# Nanobody swaps against a bacterial GNAT acetyltransferase

The target was a bacterial acetyltransferase (GNAT) family protein.

Target sequence: MEYIIKKHDNKFFIEDEVNNLIAEITFYFSDDKTIVIDHTYVSENLKGKGVATMLLDKTVEYARNKNYKIVPLCSFAVKKLNESDKYKDVLK

Starting nanobody, numbered sequentially rather than by an antibody scheme: DVQLVESGGGLVNPGGSLRLSCAASGRTVSEYTMGWFRQAPGKEREFVVAIDPKDGEYDAVSLEGRFTISRDNAKNTVYLQINSLRPEDTAVYYCASGRYSSSYFLLNENYYDYWGQGTLVTVSS

In silico complex, binder last:
């Protein structure tokens, strides 16, 4: 079964084959060059598989392509963006 | 008459990055679903990424977020950014265009009606 990361509006998310939401990361703009990551969800069946990190990395690449900075608000994003130097180019 | 022409393939080192281009004529890239597929030696062609007319983006989870589609409407061109290249990314990469934007359809190459000739990416081992 191939899962798809989808990007629409201000979120990256994964749905199963019947369109149930099984993972997401969401953000909002605090100004024209800053996004605030405010929510991360991964269903119990997907936990432990690095899915939240994949969604975060997609959000980081989106910010890099747009020259945005990221403010982490939700606990997962705060922890992950601060645990290594590979994200320092996008942290506000 | 719809034509899709890929470019930018070549030999790259593991861990590197590469950007592929797909120049389109006969279709406006902002009005159709545009996708990238790849075919590794001895493998079936597989879905990589797509973008729909509403700027929805779609990525295969198995590729771990290393592939990003974008488009430049002024140049009528789509791009594939490939990061953290691995030897298993060696493949011919195909640009494709289709009319559907549902994720059920985007995975299935049969719902893309025009295809480029492909560009070869080789990642050294």
């Amino acid at each position: 079964m191939e899962y798809i990361i989808k990007k629409h509006d201000n979120k990256f998310f994964i749905e199963d084959e019947v369109n149930n939401l099984i993972a997401e990361i969401t953000f909002y703009f605090s100004d024209d060059k800053t996004i605030v990551i405010d929510h991360t969800y991964v269903s119990e069946n997907l936990k432990g598989k690095g899915v939240a990190t994949m969604l975060l990395d997609k959000t980081v690449e989106y910010a890099r392509n747009k020259n945005y900075k990221i403010v982490p608000l939700c606990s997962f994003a705060v922890k992950k963006l601060n645990e290594s130097d590979k994200y320092k180019d996008v942290l506000k | 008459d719809v034509q899709l022409v890929e470019s930018g393939g070549g030999l790259v080192n593991p861990g590197g990055s590469l950007r592929l281009s797909c120049a389109a004529s006969g279709r406006t890239v902002s009005e159709y679903t545009m996708g990238w597929f790849r075919q590794a030696p001895g493998k079936e062609r597989e879905f990589v990424v797509a973008i729909d007319p509403k700027d929805g983006e779609y990525d295969a989870v198995s590729l771990e977020g290393r592939f990003t589609i974008s488009r430049d409407n002024a140049k009528n061109t789509v791009y594939l950014q490939i990061n953290s290249l691995r030897p298993e990314d060696t493949a011919v990469y195909y640009c494709a265009s289709g009319r559907y934007s549902s994720s059920y359809f985007l995975l299935n190459e049969n719902y893309y009606d025009y295809w480029g000739q492909g560009t070869l990416v080789t990642v050294s081992s």

All structures and binding effects described here were predicted by computation, and none was measured.

## CDR2 and the target's first strand

Trial 1 made the swap D52F in CDR2, and the nanobody was predicted to bind more weakly. D52 had no persistent contact with the target, and the variant could not be placed on it reliably. The contacts therefore left the result unexplained, although a large ring replacing a small carboxylate may have disturbed the loop's shape. The starting sequence remained the working design.

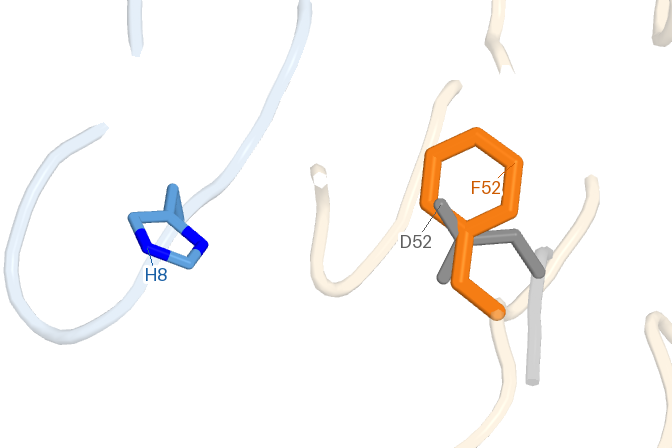
The D52F swap near target H8, with the old side chain in gray, the new one in orange and target residues in blue. The close-ups each come from a single predicted structure, whose polar contacts are dashed; the text follows the consensus of the predictions, so the two can differ.

Trial 2 combined D52Y/G56S, both in CDR2, and predicted affinity decreased sharply. Binder G56 had only grazed target K7 and H8, and the variant again had no dependable binding orientation. A second aromatic residue at 52 suggested that bulk was unwelcome there, but the serine's share could not be separated. Neither swap was kept.

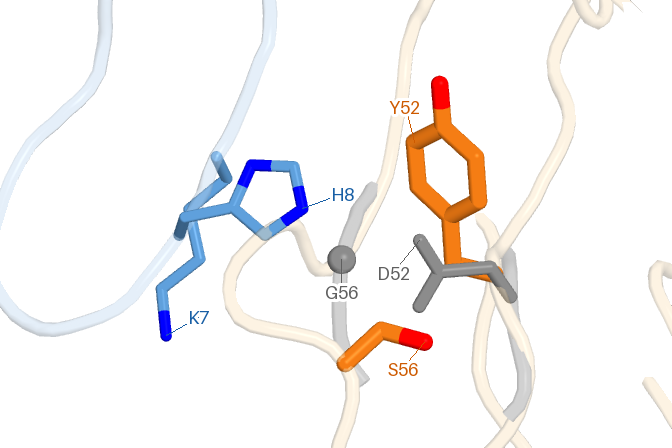
D52Y/G56S near target K7 and H8, with the variant superposed on the earlier design's pose.

In trial 3, G56V/Y112W, in CDR2 and CDR3 respectively, increased predicted affinity. Where glycine had offered almost no surface, V56 rested against target K6 and H8, and its branched hydrocarbon plausibly suited the lysine's aliphatic stem and the histidine ring. Position 112 stayed clear of the target with either residue, though an indirect effect remained possible.

Elsewhere, framework N83 gained a hydrogen bond to target N65, while framework T68 lost its bond to target K58. In CDR3, S103 exchanged a hydrogen bond with target K6 for nonpolar contact with target I4. The double variant became the working design.

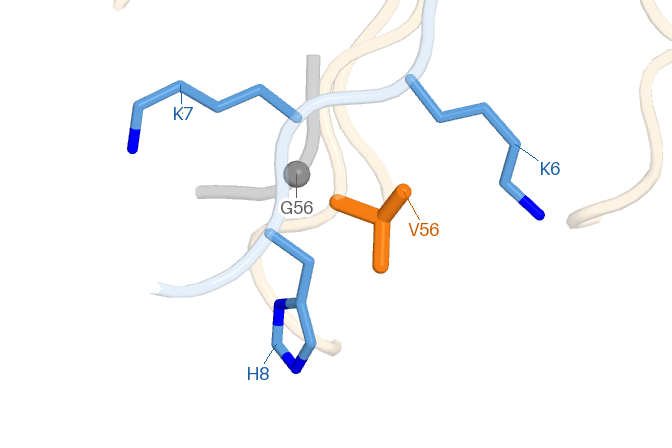
G56V beside target K6, K7 and H8.

Trial 4 introduced E57R/Y58W in CDR2, giving a nanobody predicted to bind much more weakly. Binder E57 had lain against target K7 and formed a main-chain hydrogen bond with it, while binder Y58 had covered target I4 and K6. No reliable complex was obtained for the variant. Arginine may have been repelled by the lysines of this strand, or tryptophan may have been too broad for the tyrosine's site. The pair was discarded.

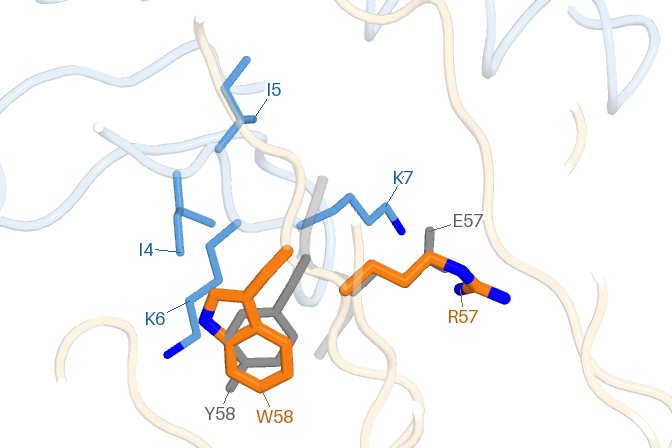
E57R/Y58W along target I4, I5, K6 and K7.

With the CDR2 swaps K54T/Y58R in trial 5, predicted affinity also decreased steeply. Binder K54 had made only glancing contact with target H8, so the loss of the Y58 ring from target I4 and K6 seemed the likelier cause, especially as it brought a positive charge near a lysine. This remained an inference, since two residues changed and the variant's placement was uncertain. The working design stayed as it was.

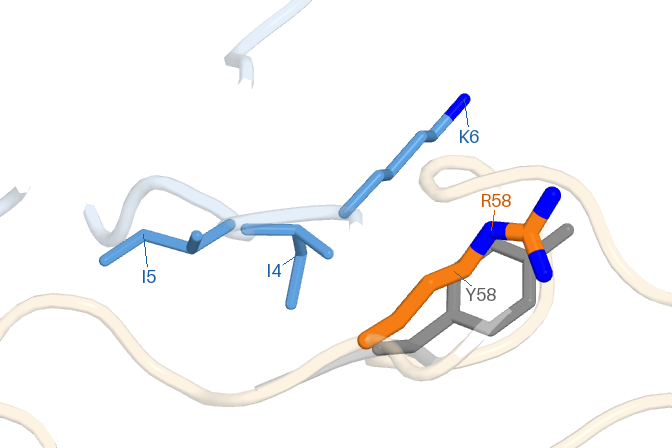
Y58R next to target I4, I5 and K6.

## CDR3 and CDR2 around target I4 and I5

Trial 6 tested S103T in CDR3 and left predicted affinity essentially unchanged. Serine and threonine both sat against target I4, and the extra methyl group reached no new partner. The swap was not adopted.

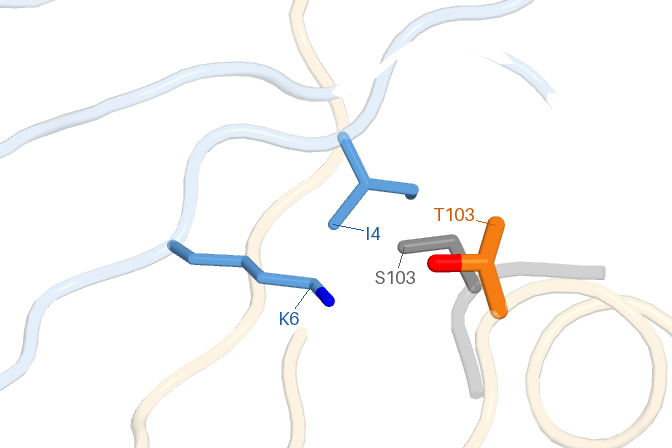
S103T near target I4 and K6.

The trial 7 variant, S103A/L107A in CDR3, was predicted to bind about as tightly as the working design. A103 maintained the contact with target I4. L107 had leaned on target E2 and I4, whereas alanine only brushed I4, and framework V61 lost a backbone hydrogen bond to target E2. Neither the serine hydroxyl nor the leucine's reach appeared essential in this background. The swaps were not carried forward.

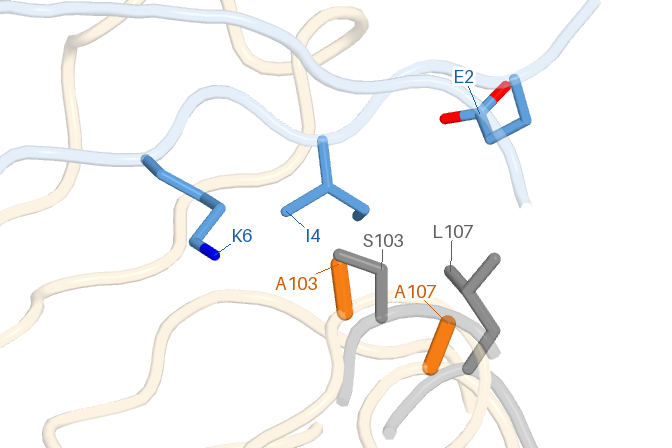
S103A/L107A beside target E2, I4 and K6.

D59W, the CDR2 swap of trial 8, decreased predicted affinity. Binder D59 had paired its main chain with that of target I5 and formed a salt bridge with K58 on the target's helix. Tryptophan preserved the main-chain bond and spread across target I5, K7, F12 and K58, but gave up the salt bridge. Binder L106 gained contact with target I4, while binder E57, N83 and S103 lost interactions with target K7, N65 and I4, respectively.

The added surface apparently did not repay the missing polar partner for the lysine and the disturbance to other contacts. D59 was retained.

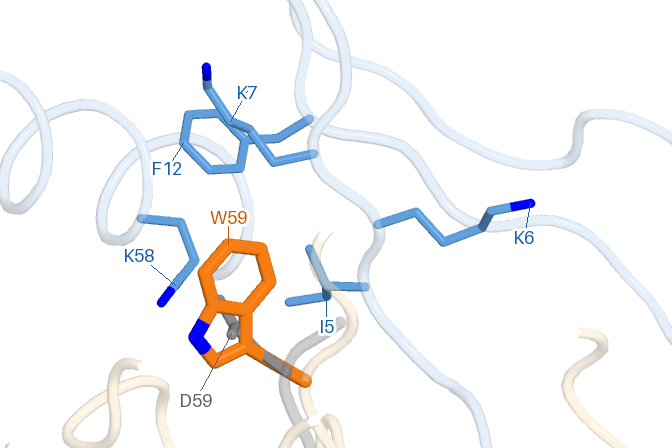
D59W among target I5, K6, K7, F12 and K58.

Trial 9 made the single CDR2 swap Y58L, and the nanobody was predicted to bind far more weakly. The tyrosine had lain across target I4 and K6, whereas the leucine variant could not be positioned with confidence. With nothing else altered, this trial showed that a hydrophobic side chain alone was not enough in the model. Tyrosine's flat ring, its hydroxyl or both probably mattered, and it was kept.

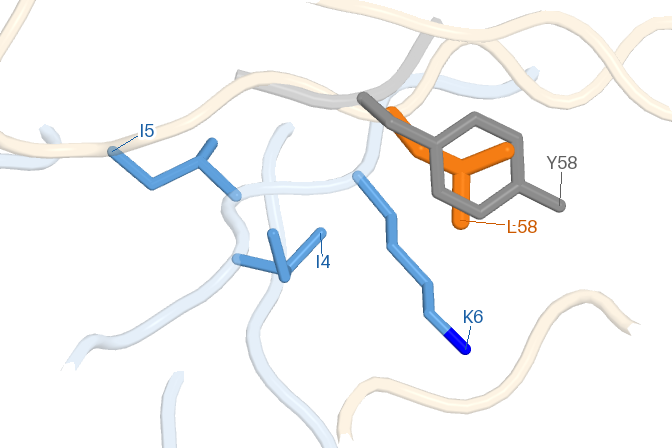
Y58L facing target I4, I5 and K6.

## CDR3 and the target's N terminus

Predicted affinity increased in trial 10 with S103Y/N108S, both in CDR3. Serine 103 had touched only target I4. The longer tyrosine also reached target M1 and E2 and hydrogen-bonded to the E2 backbone. Position 108 made no lasting target contact before or after.

In the framework, T68 regained its bond to target K58, F47 lost contact with target I4, and N83 lost its bond to target N65. Binder D59 kept its salt bridge but no longer nestled against target K58. The pair entered the working design, with neither swap individually credited.

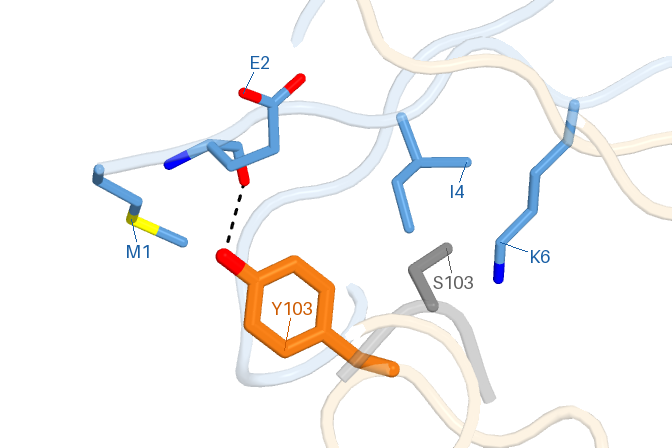
S103Y near target M1, E2, I4 and K6.

Trial 11 changed the same CDR3 position by Y103T, and this nanobody was predicted to bind more tightly still. Threonine gave up target M1 and E2, stayed on I4 and hydrogen-bonded to K6. The neighboring binder residue Y104 now settled onto target M1, Y3 and I4, suggesting that a smaller residue at 103 left room for that ring.

Threonine had made no difference in trial 6, and the two T103 designs differed only by N108S. S108 may therefore have helped indirectly, perhaps through the loop's conformation. T103 joined the working design.

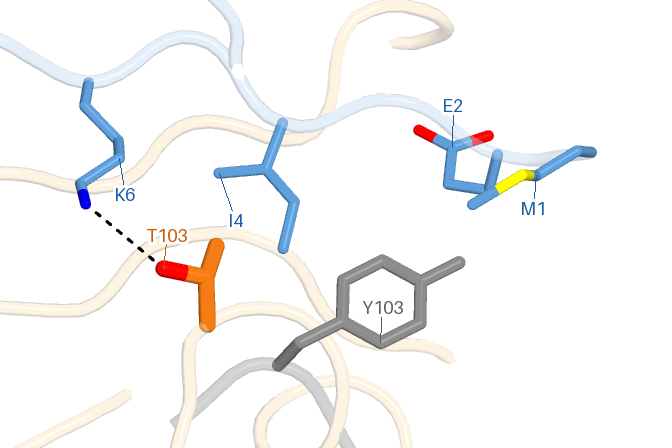
Y103T beside target M1, E2, I4 and K6.

## Across the target's strand and helix

Trial 12 combined D59T in CDR2 with Y100E/S101A/S102E in CDR3, and predicted affinity increased. T59 kept the main-chain bond to target I5 and replaced the salt bridge to target K58 with a hydrogen bond and close side-chain contact. Its hydroxyl and methyl groups plausibly matched the lysine's charged tip and nonpolar stem. Framework N83 also formed a hydrogen bond with target E61.

Binder positions 100 to 102 had no consistent target contact in either design, but could have acted through loop shape or charge, so the gain could not be assigned to T59 alone. All four swaps were carried forward.

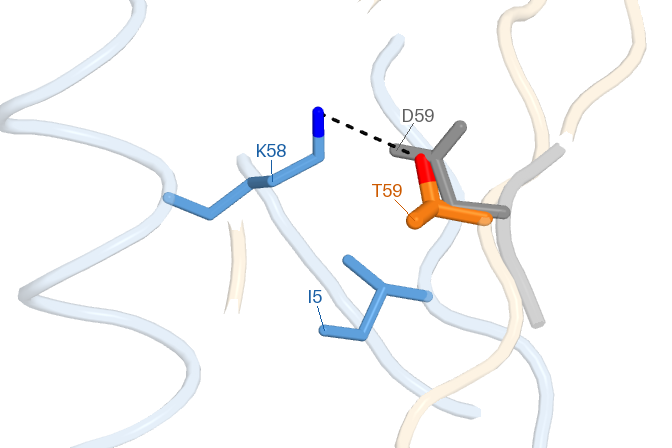
D59T with target I5 and K58.

For E57I/Y58F, the CDR2 pair of trial 13, predicted affinity decreased greatly. I57 kept the main-chain bond to target K7 but lost the glutamate's side-chain contact with it. F58 still covered target I4 and K6. Binder T103 gained nonpolar contact with target K6, while hydrogen bonds from binder K54 to target H8 and from binder Y104 to the target I4 backbone disappeared.

These modest changes did not fully explain so large an effect. Removing a negative charge near the lysines, removing the tyrosine hydroxyl or both could have contributed. The pair was dropped.

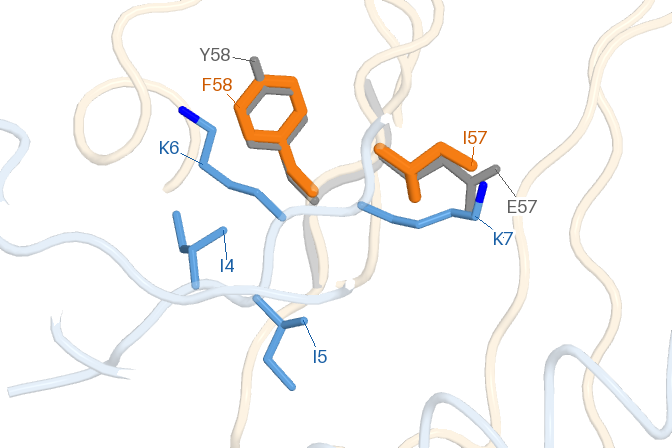
E57I/Y58F along target I4, I5, K6 and K7.

Trial 14 placed aromatic residues in CDR2 and CDR3 with T59Y/T103F, and the variant was predicted to bind more weakly. Y59 retained the main-chain bond to target I5 and still lay against target K58, but did not hydrogen-bond to the lysine. F103 touched target M1, I4, D16 and E17 at the cost of the bond to target K6.

Framework T68 picked up a bond to target K58, but framework V61 and S62 lost their hydrogen bonds to target E2. As in trial 8, wider coverage seemed a poor exchange for polar interactions. Both threonines stayed.

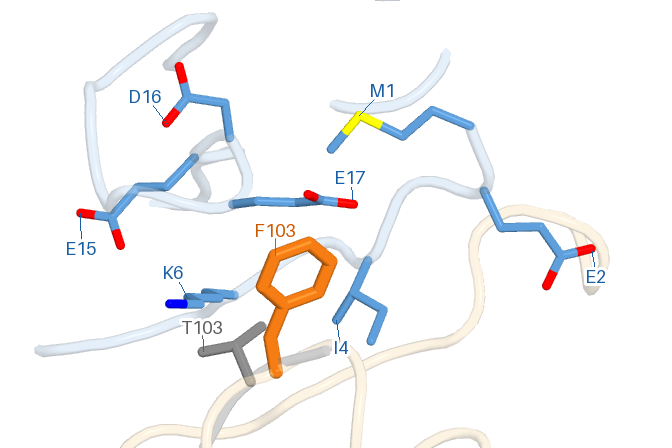
T103F among target M1, E2, I4, K6, E15, D16 and E17.

In trial 15, the CDR2 swaps E57Q/T59M left predicted affinity about the same. Both main-chain bonds survived, although Q57 no longer rested on target K7. M59 traded the hydrogen bond to target K58 for nonpolar contact spanning target I5, F12 and K58. That lysine found other partners in framework G65 and T68, while binder K54 and T68 lost bonds to target H8 and N65, respectively.

Flexible methionine may have fitted where rigid rings had not. The result also suggested that the charge of binder E57 was dispensable, unless the two swaps offset each other. The working design was unchanged.

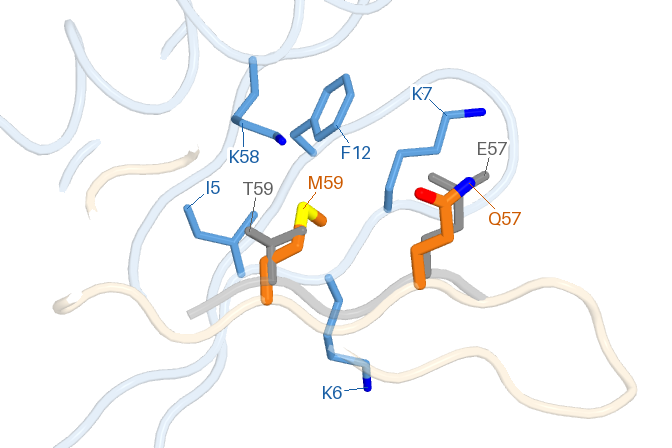
E57Q/T59M near target I5, K6, K7, F12 and K58.

Trial 16 restored two starting residues with V56G/S108N, in CDR2 and CDR3, and predicted affinity decreased. Valine's contact with target K6 and H8 gave way to glycine's slight touch on K7 and H8, while position 108 remained without a stable target partner. Binder T103 gained nonpolar contact with target K6. Binder K54 and T68 lost their bonds to target H8 and N65, and binder T59 drew away from the stem of target K58.

The result fitted a useful role for V56, S108 or both, without distinguishing them. Neither reversion was kept.

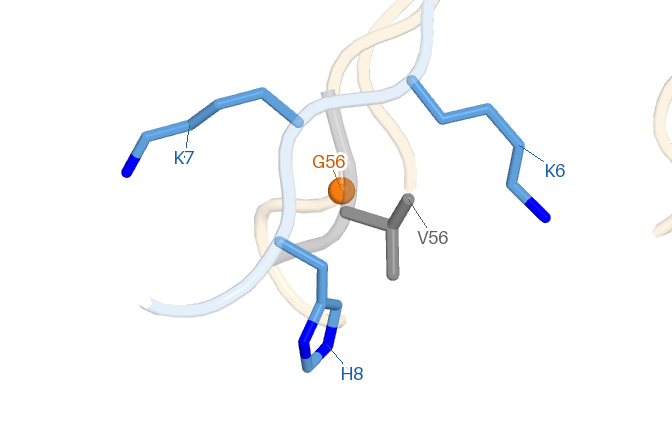
V56G beside target K6, K7 and H8.

## The whole interface

The best design was that of trial 12, carrying G56V/D59T/Y100E/S101A/S102E/S103T/N108S/Y112W. It was predicted to bind far more tightly than the starting nanobody, and its interface was modelled with confidence.

Final sequence: DVQLVESGGGLVNPGGSLRLSCAASGRTVSEYTMGWFRQAPGKEREFVVAIDPKDVEYTAVSLEGRFTISRDNAKNTVYLQINSLRPEDTAVYYCASGREAETYFLLSENYWDYWGQGTLVTVSS

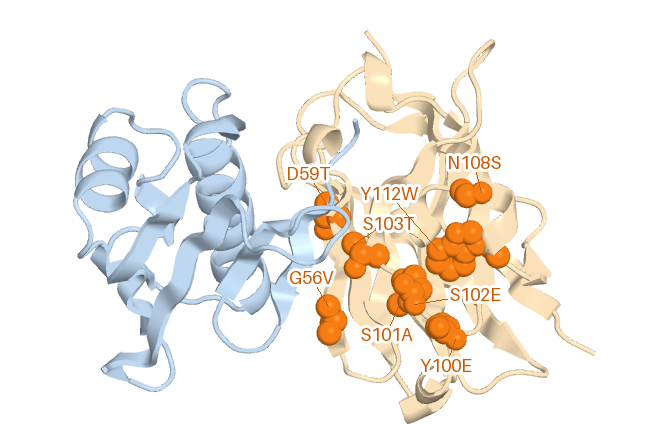
The whole final complex, with the target in pale blue, the nanobody in pale orange and side chains that differ from the start as orange spheres.

The predictions favored a binder that ran along the target's first strand, with the main chains of binder E57, T59 and V61 bonded to target K7, I5 and Y3. Target I4 was the nonpolar center, surrounded by binder F47, Y58, V61, T103, Y104 and L107. Binder S62 held target E2, and framework F67, T68 and N83 hydrogen-bonded to the target's helix at K58, N65 and E61.

Among side chains, the clearest predicted preference was for tyrosine at binder position 58, since every variant that replaced it fared much worse. The best design also had a compact hydrophobic residue at 56 for target K6 and H8, and a small polar residue at 59 for target K58, although neither was introduced alone. At 103, threonine was favored over tyrosine, bonding to target K6 and apparently letting binder Y104 cover the target's N terminus. Serine at 108 seemed to help without touching the target.

The predictions argued against aromatic residues at binder positions 52 and 59, against the tested pairs containing arginine at 57 or 58, and against adding bulk at the expense of polar bonds to target E2, K6 and K58.